The starting design is a 65-residue minibinder that lays a short strand along a sheet edge of its target, a PD(D/E)XK endonuclease domain-containing protein from Rhodobacterales, and rests its second helix across the sheet's face.

Target: MPHQMSLALGLAAPEPSAFPLDRGPASLMEYPHLHADTICTHAKELGLAAELLVDSTLARLGIRYASFGEHSAYDRVIWTADRCLRMQIKARHRATGPAYVFDIKKGYQRGPTGTKPYQPGEFDILALVALPENAVRFTAEWRPSHKISLCEIPRLRARPAETLIEALEHLGLCDPLIPSQA

Starting design: SNPNFPDFGSMNGEELLTTLRQQAAIKTPRRMEDLLAIAREAFAGEPDEAEMLAAIDRVEEELKQ

Structure prediction before any mutation:
């Protein structure tokens, strides 16, 4: 009831029904200017948004992919010209100073077992998402922590294939600009 | 659904078998070998493991023929 919205053309959006009898989490409608509590409350939705950005990036580059859902520690399998590779996606929703900083661990702090380091061979490629920037960096480098500096964001948006090519070269594989086969 | 973007995590064993056969028809042997190994690893230890591994095993056997 209080959330009925008017979509009349040429008019400002009506005020949301603002009587705060329900003190639920804040809406994502303020994205990307979200309070930390809102980010935490909606971590699954924002994680999905990051996955969708990676999916869109791969699809635009002609890279086919699959998902095994919760059955795997990695988020996607991608098809290169030579191999199928396991891809893990990590997202950050705020910068820390001049960079987005990614700690590469599986699980989450409040889960039953907490966070754990990945073991070598659990995935092949990492997609790092600075979600507010709509930027993706691919890497095959094996580090406990990675960064996306703010100064490299325009290049990541302008040349989305560049770091994927670098990651595949790091793995000794073919040029990822060759369209994936079925 | 779309063979370029399969969602294996949402499938039952019959759907997995059908989809893996479609993939086998269009992938190189090396990519198919990788996919089957990845799929086996993904379903290991899951409640539906036996059903899913049966589909994978059947496709592996078909590829030997």
């Amino acid at each position: 009831m209080p959330h009925q919205m008017s979509l009349a053309l040429g008019l400002a959006a009506p005020e949301p029904s603002a009587f705060p009898l329900d003190r639920g989490p804040a809406s994502l409608m303020e994205y990307p200017h979200l309070h930390a509590d809102t980010i935490c409350t909606h971590a699954k939705e924002l994680g999905l948004a990051a996955e969708l950005l990676v999916d869109s990036t791969l699809a635009r580059l002609g890279i086919r992919y699959a998902s095994f859902g919760e059955h795997s520690a990695y988020d996607r399998v991608i098809w290169t010209a030579d191999r199928c590779l396991r891809m893990q996606i990590k997202a950050r929703h705020r910068a820390t100073g001049p960079a987005y900083v990614f700690d590469i661990k599986k699980g989450y702090q409040r889960g039953p077992t907490g966070t754990k380091p990945y073991q070598p061979g659990e995935f092949d490629i990492l997609a790092l998402v600075a979600l507010p920037e709509n930027a993706v960096r691919f890497t095959a480098e094996w580090r406990p922590s990675h960064k996306i500096s703010l100064c490299e964001i325009p290049r990541l948006r302008a040349r989305p294939a560049e770091t994927l090519i670098e990651a595949l070269e790091h793995l000794g594989l073919c040029d990822p600009l060759i369209p994936s086969q079925a | 659904s779309n063979p370029n973007f399969p969602d294996f995590g949402s499938m039952n064993g019959e759907e997995l078998l059908t989809t893996l056969r479609q993939q086998a028809a269009i992938k190189t042997p090396r990519r198919m070998e990788d996919l089957l190994a990845i799929a086996r690893e993904a379903f290991a230890g899951e409640p539906d493991e036996a059903e899913m591994l049966a589909a994978i095993d059947r496709v592996e056997e078909e590829l030997k023929q």

All structures here are computed, and each change in binding reflects a model's assessment of the interface rather than a measurement.

The binder's strand and flanking loops pair with the target's Tyr65 and Ser67. Its helix covers the target's Phe68, Val77, Trp79 and Cys84, with salt bridges to Arg83 and Arg86. Throughout, residues numbered below 50 are the binder's and those above are the target's. Each candidate is built on the reference, the best design so far, and compared with it.

We begin with Asp34 to Trp and Phe43 to Gln. Asp34 forms a salt bridge with Arg83 and a hydrogen bond to the Cys84 backbone, while Phe43 lies against Phe68 and His71. The pair renders the binder less potent in the prediction. The model cannot place it reliably, and losing either the charge pair or the aromatic contact could be responsible.

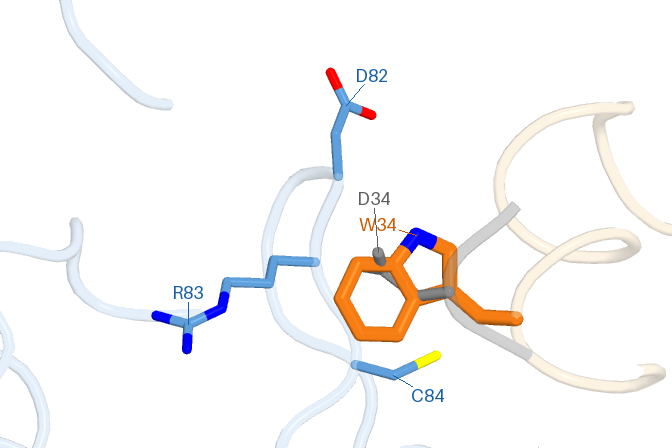
Asp34 to Trp beside Asp82, Arg83 and Cys84, with the old side chain gray, the new one orange and target residues blue. Throughout, dashed lines are the polar contacts of just the one model drawn; a bond that most other predictions lack is treated as absent in the text.

Next come Lys27 to Arg and Ile38 to Thr. Lys27 touches Trp79, and Ile38 nestles among Phe68, Tyr74, Val77, Cys84 and Arg86. Predicted affinity is lower than the reference's. No dependable pose emerges, but a smaller, polar threonine would plausibly fill that largely hydrophobic site poorly.

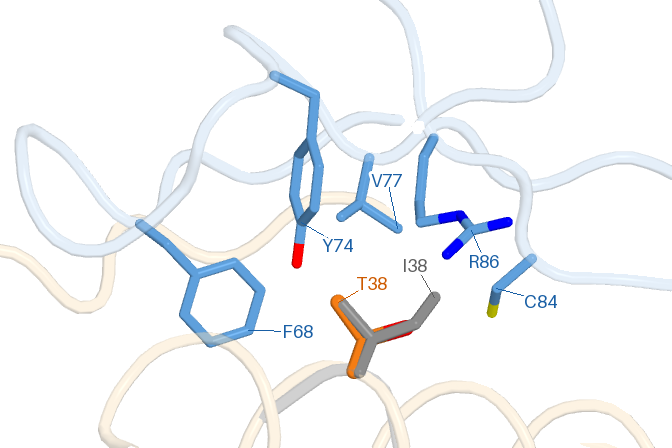
Ile38 to Thr, laid onto the earlier pose, among Phe68, Tyr74, Val77, Cys84 and Arg86.

Phe5 to Trp, at a residue lying on Ala59 and Tyr65, is paired with Lys27 to Tyr, beside Trp79. According to the prediction, this candidate binds about as well as the reference. Trp5 keeps the same partners and Tyr27 additionally reaches Arg64, so extra aromatic bulk seems to buy little.

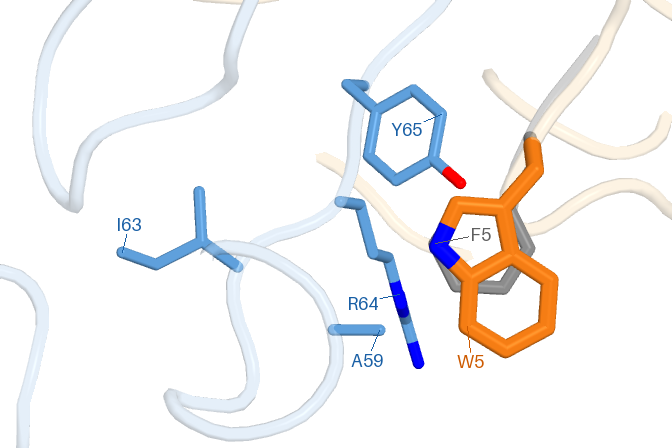
Phe5 to Trp near Ala59, Arg64 and Tyr65.

The same positions, with their contacts to Ala59, Tyr65 and Trp79, now take Phe5 to Gln and Lys27 to Asn. These are a large improvement for modelled binding, and the candidate becomes the reference. Gln5 retains only Tyr65, while Asn27 hydrogen-bonds to Arg64 and Trp79. Replacing a positive charge near Arg64 with a short amide that can bond to it is a likely explanation, though Gln5 may contribute.

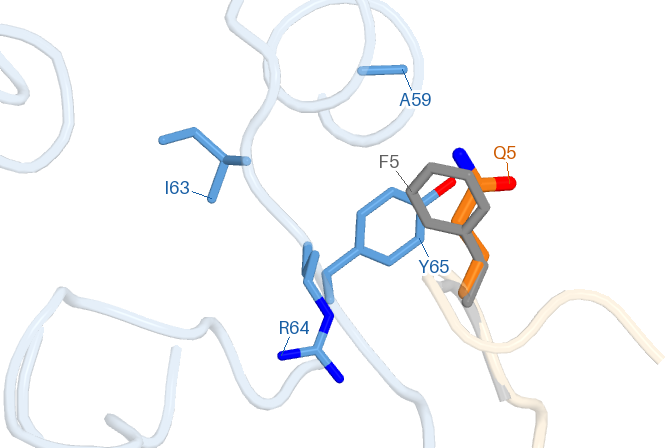
Phe5 to Gln near Ala59, Arg64 and Tyr65.

Asp7 to Glu lengthens a residue that grazes Ser67, and Asp34 to Glu lengthens the partner of Arg83 and Cys84. The model estimates that binding is greatly diminished. It finds no trustworthy pose. Both charges are preserved, so reach may matter, perhaps in the bond from position 34 to the target's backbone.

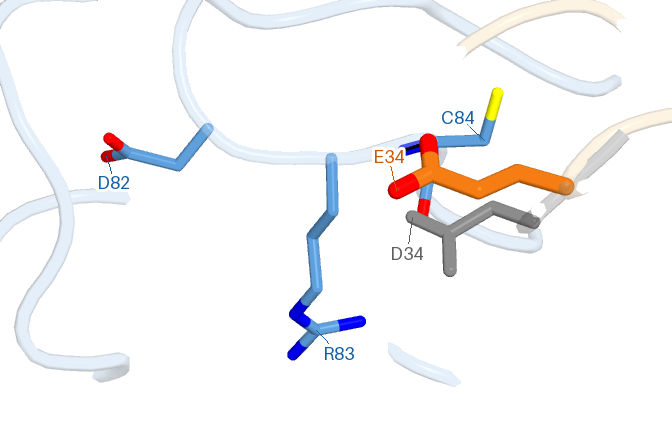
Asp34 to Glu beside Asp82, Arg83 and Cys84.

Asn4 to Tyr alters a residue that touches Arg64 and pairs with the Tyr65 backbone; Gln23 to Leu alters one that brushes Arg64 and Trp79. Together they make the binder less potent, as modelled. Leu23 settles against Trp79 and Tyr4 stays on Arg64, but backbone bonds from position 4 to Tyr65 and from Gly9 to Ser67 disappear, suggesting frayed strand pairing.

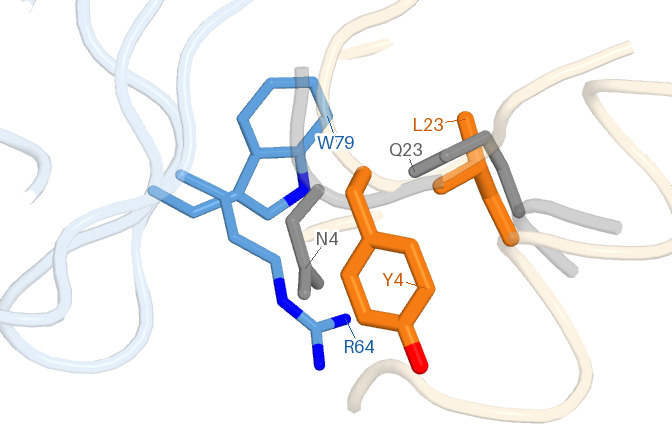
Asn4 to Tyr and Gln23 to Leu, with Arg64 and Trp79.

Glu41 to Met replaces the salt-bridge partner of Arg86, and Glu46 to Asp shortens a residue resting on His71. Computed affinity falls far below the reference's. The binder shifts, with Met41 against Cys84, Leu85 and Arg86, and both Asp46 and Ala42 off His71. The new packing apparently cannot make up for the lost attachments.

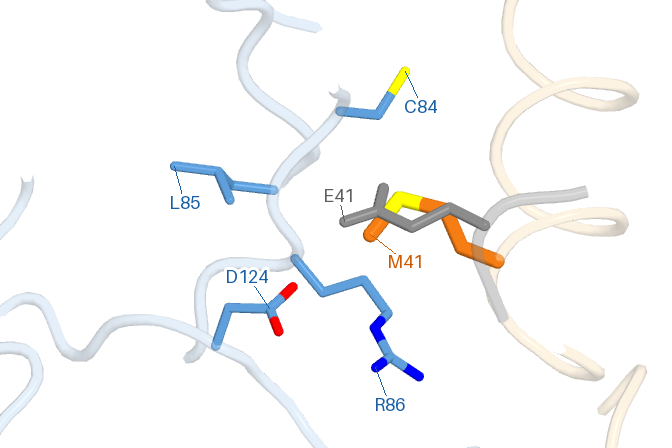
Glu41 to Met near Cys84, Leu85 and Arg86, with the old binder laid onto the new pose.

Then come Pro3 to Leu and Pro6 to Ile. Pro3 has no lasting contact, whereas Pro6 sits on Ala66 and pairs with the Ser67 backbone. This candidate is predicted to bind better, and it takes over as the reference. Leu3 only skims Arg64, but Ile6 adds a backbone bond to Tyr65. Isoleucine supplies the amide hydrogen that proline lacks, which probably strengthens the pairing.

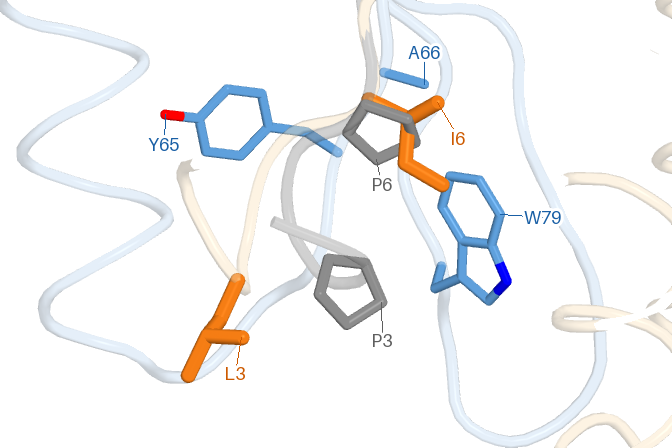
Pro6 to Ile and Pro3 to Leu, with Tyr65, Ala66 and Trp79.

Asn4 to Glu, where the backbone pairs with Tyr65, accompanies Leu35 to Gln, which lies against Trp79. They are a major setback for predicted binding. Glu4 keeps the pairing and Gln35 even hydrogen-bonds to Trp79, so the contacts offer no clear explanation. Burying a polar amide in place of leucine may be costly.

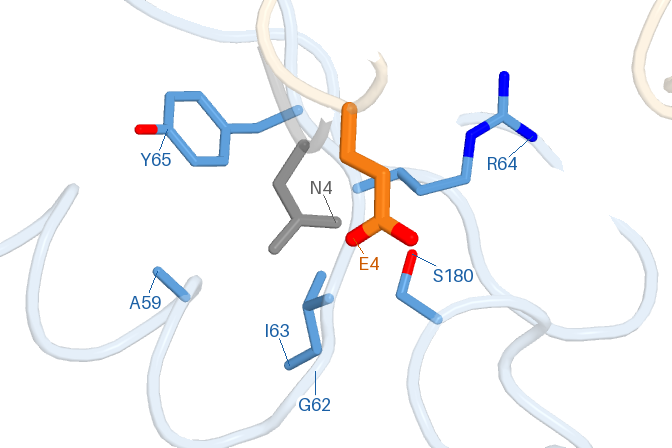
Asn4 to Glu near Ile63, Arg64 and Tyr65.

Ile6 to Leu and Ile26 to Leu exchange isomers, one on the Tyr65 to Ser67 edge and the other just within reach of Arg64. The model estimates weaker binding. Both leucines keep those contacts, but Asn27 loses its bond to Arg64. That loss may matter, as may leucine's lower preference for strands.

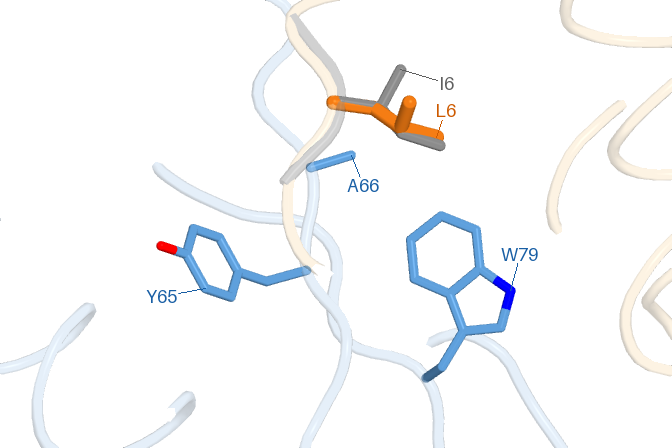
Ile6 to Leu, with Tyr65, Ala66 and Trp79.

Arg31 to Gln is tried with Ala37 to Glu. Arg31 bonds to the backbone of Thr80 and Ala81 and touches Asp82 and Arg83, while sitting near the like-charged Arg64; Ala37 makes no consistent contact. The pair renders the binder more potent in the prediction, giving a new reference. Gln31 keeps those hydrogen bonds, adds a backbone bond to Asp82 and contacts Trp79. The binder's Thr28 and Arg30 also engage Asp82, while Glu37 hardly reaches Arg86. Less repulsion from this arginine-rich surface may allow a closer fit.

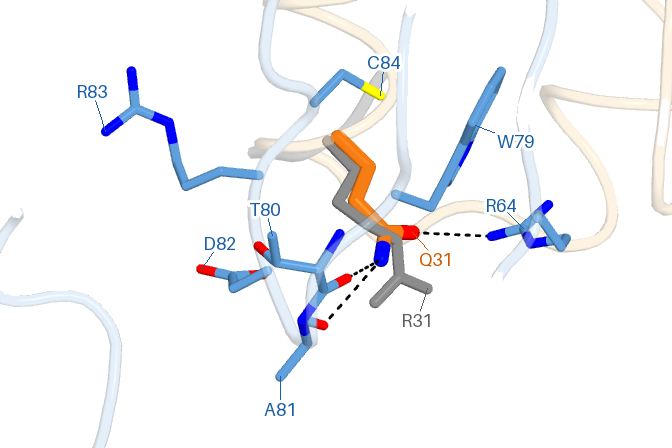
Arg31 to Gln beside Arg64 and the stretch from Trp79 to Cys84.

Ile6 to Leu, on the strand edge, is now combined with Asp34 to Ala, at the partner of Arg83 and Cys84. Affinity is computed to be lower than the reference's. Leu6 preserves its contacts, but Ala34 merely touches Cys84, and Thr28 and Arg30 release Asp82. Asp34 may steady this whole region, although Leu6 could share the blame.

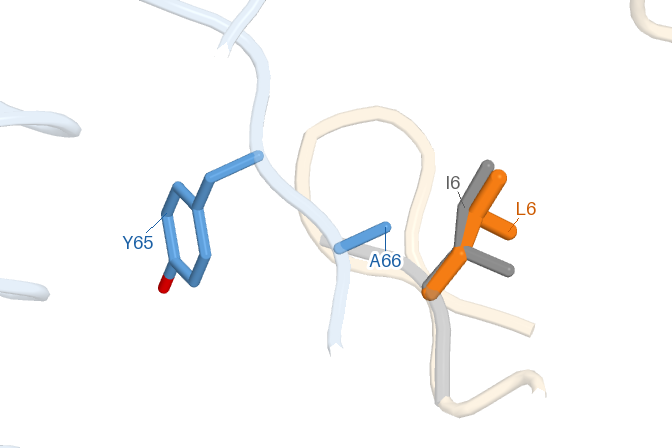
Ile6 to Leu beside Tyr65 and Ala66.

Ile6 to Pro and Leu35 to Pro change the residues on the strand edge and against Trp79. According to the prediction, the candidate binds far worse. Its placement is uncertain, but proline cannot donate the backbone bond to Tyr65 and would probably disrupt the helix at position 35.

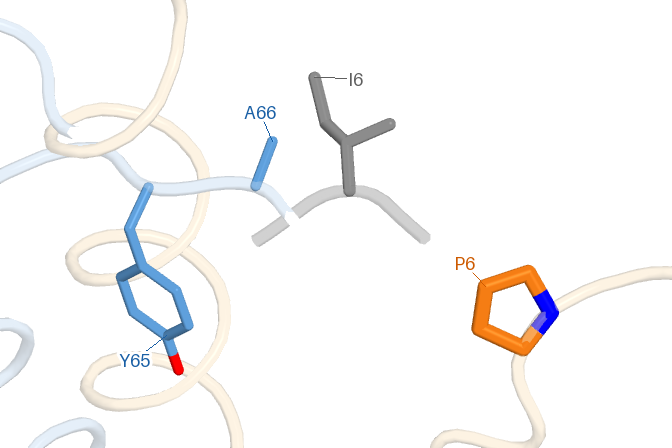
Ile6 to Pro, laid onto the earlier pose, beside Tyr65 and Ala66.

Phe8 to Tyr adds a hydroxyl to a residue that lies on Ala66 and Phe68 and pairs with Ser67. With it comes Leu35 to Gln, against Trp79. These are a severe setback for modelled binding. The pose moves, Tyr8 loses its hold on the target, and Gln35 only grazes Trp79 and Cys84. Both substitutions add polarity at hydrophobic contacts, which may unseat the binder.

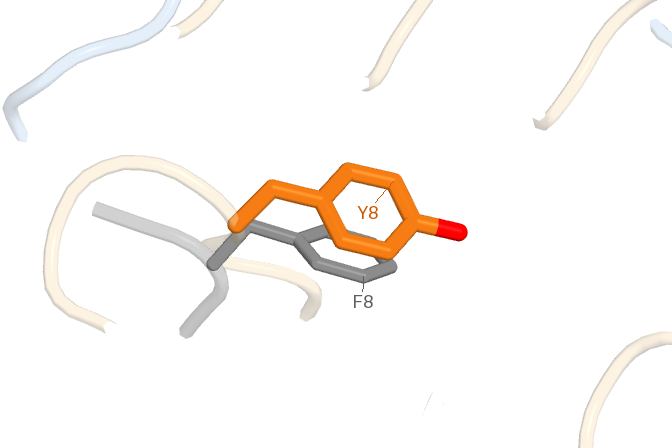
Phe8 to Tyr, with the old binder laid onto the new pose and no target residue near enough to draw.

Glu41 to Ile replaces the partner of Arg86, and Ala42 to Asp changes a small residue against Phe68 and His71. The model estimates that binding is diminished. Ile41 finds no lasting partner, while Asp42 stays on Phe68 and trades His71 for a hydrogen bond to Ser72. That bond probably fails to repay the lost salt bridge and a charge beside an aromatic ring.

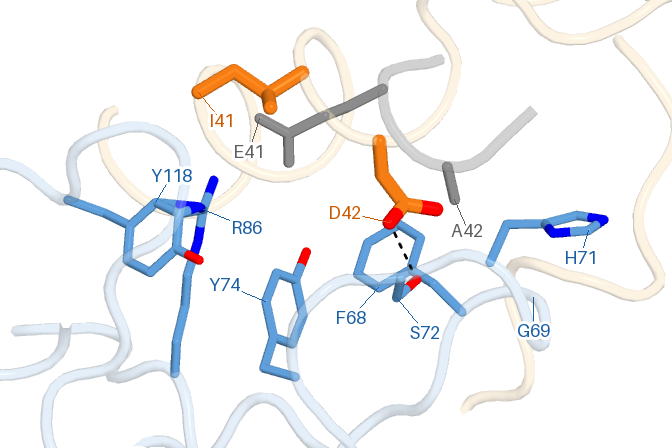
Ala42 to Asp and Glu41 to Ile, near Phe68, His71, Ser72 and Arg86.

The best design overall carries Pro3 to Leu, Phe5 to Gln, Pro6 to Ile, Lys27 to Asn, Arg31 to Gln and Ala37 to Glu. It is predicted to bind far better than the start, with a confidently modelled interface.

Final design: SNLNQIDFGSMNGEELLTTLRQQAAINTPRQMEDLLEIAREAFAGEPDEAEMLAAIDRVEEELKQ

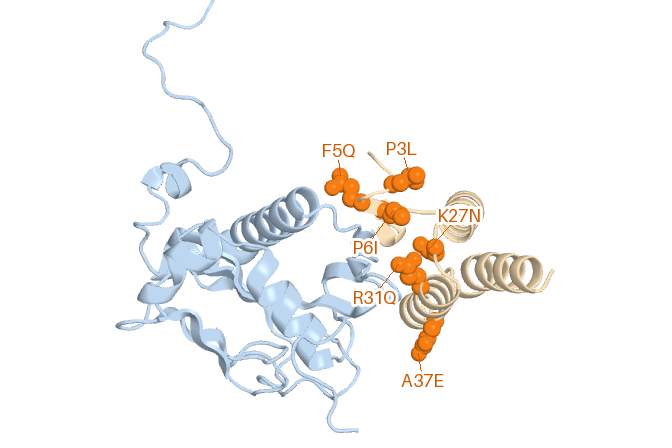
The final complex, with the target pale blue, the binder pale orange and side chains that differ from the start as orange spheres.

Because substitutions came in pairs, individual preferences remain inferences. The predictions favor a binder whose residues 4 to 9 pair with the backbone of the target's Tyr65 and Ser67, with isoleucine at 6 rather than proline or leucine. They favor hydrophobic side chains at Phe8, Leu35, Ile38, Ala42 and Phe43, covering the target's surface from Trp79 to Phe68. Neutral amides suit positions 27 and 31, near Arg64, Trp79 and the loop that follows. Acids suit the target's other arginines, specifically Asp34 for Arg83 and Glu41 for Arg86, with Glu46 reaching His71. The things to avoid appear to be positive charge near Arg64, polar groups in the hydrophobic patch, proline within the helix, and removing or resizing those acids.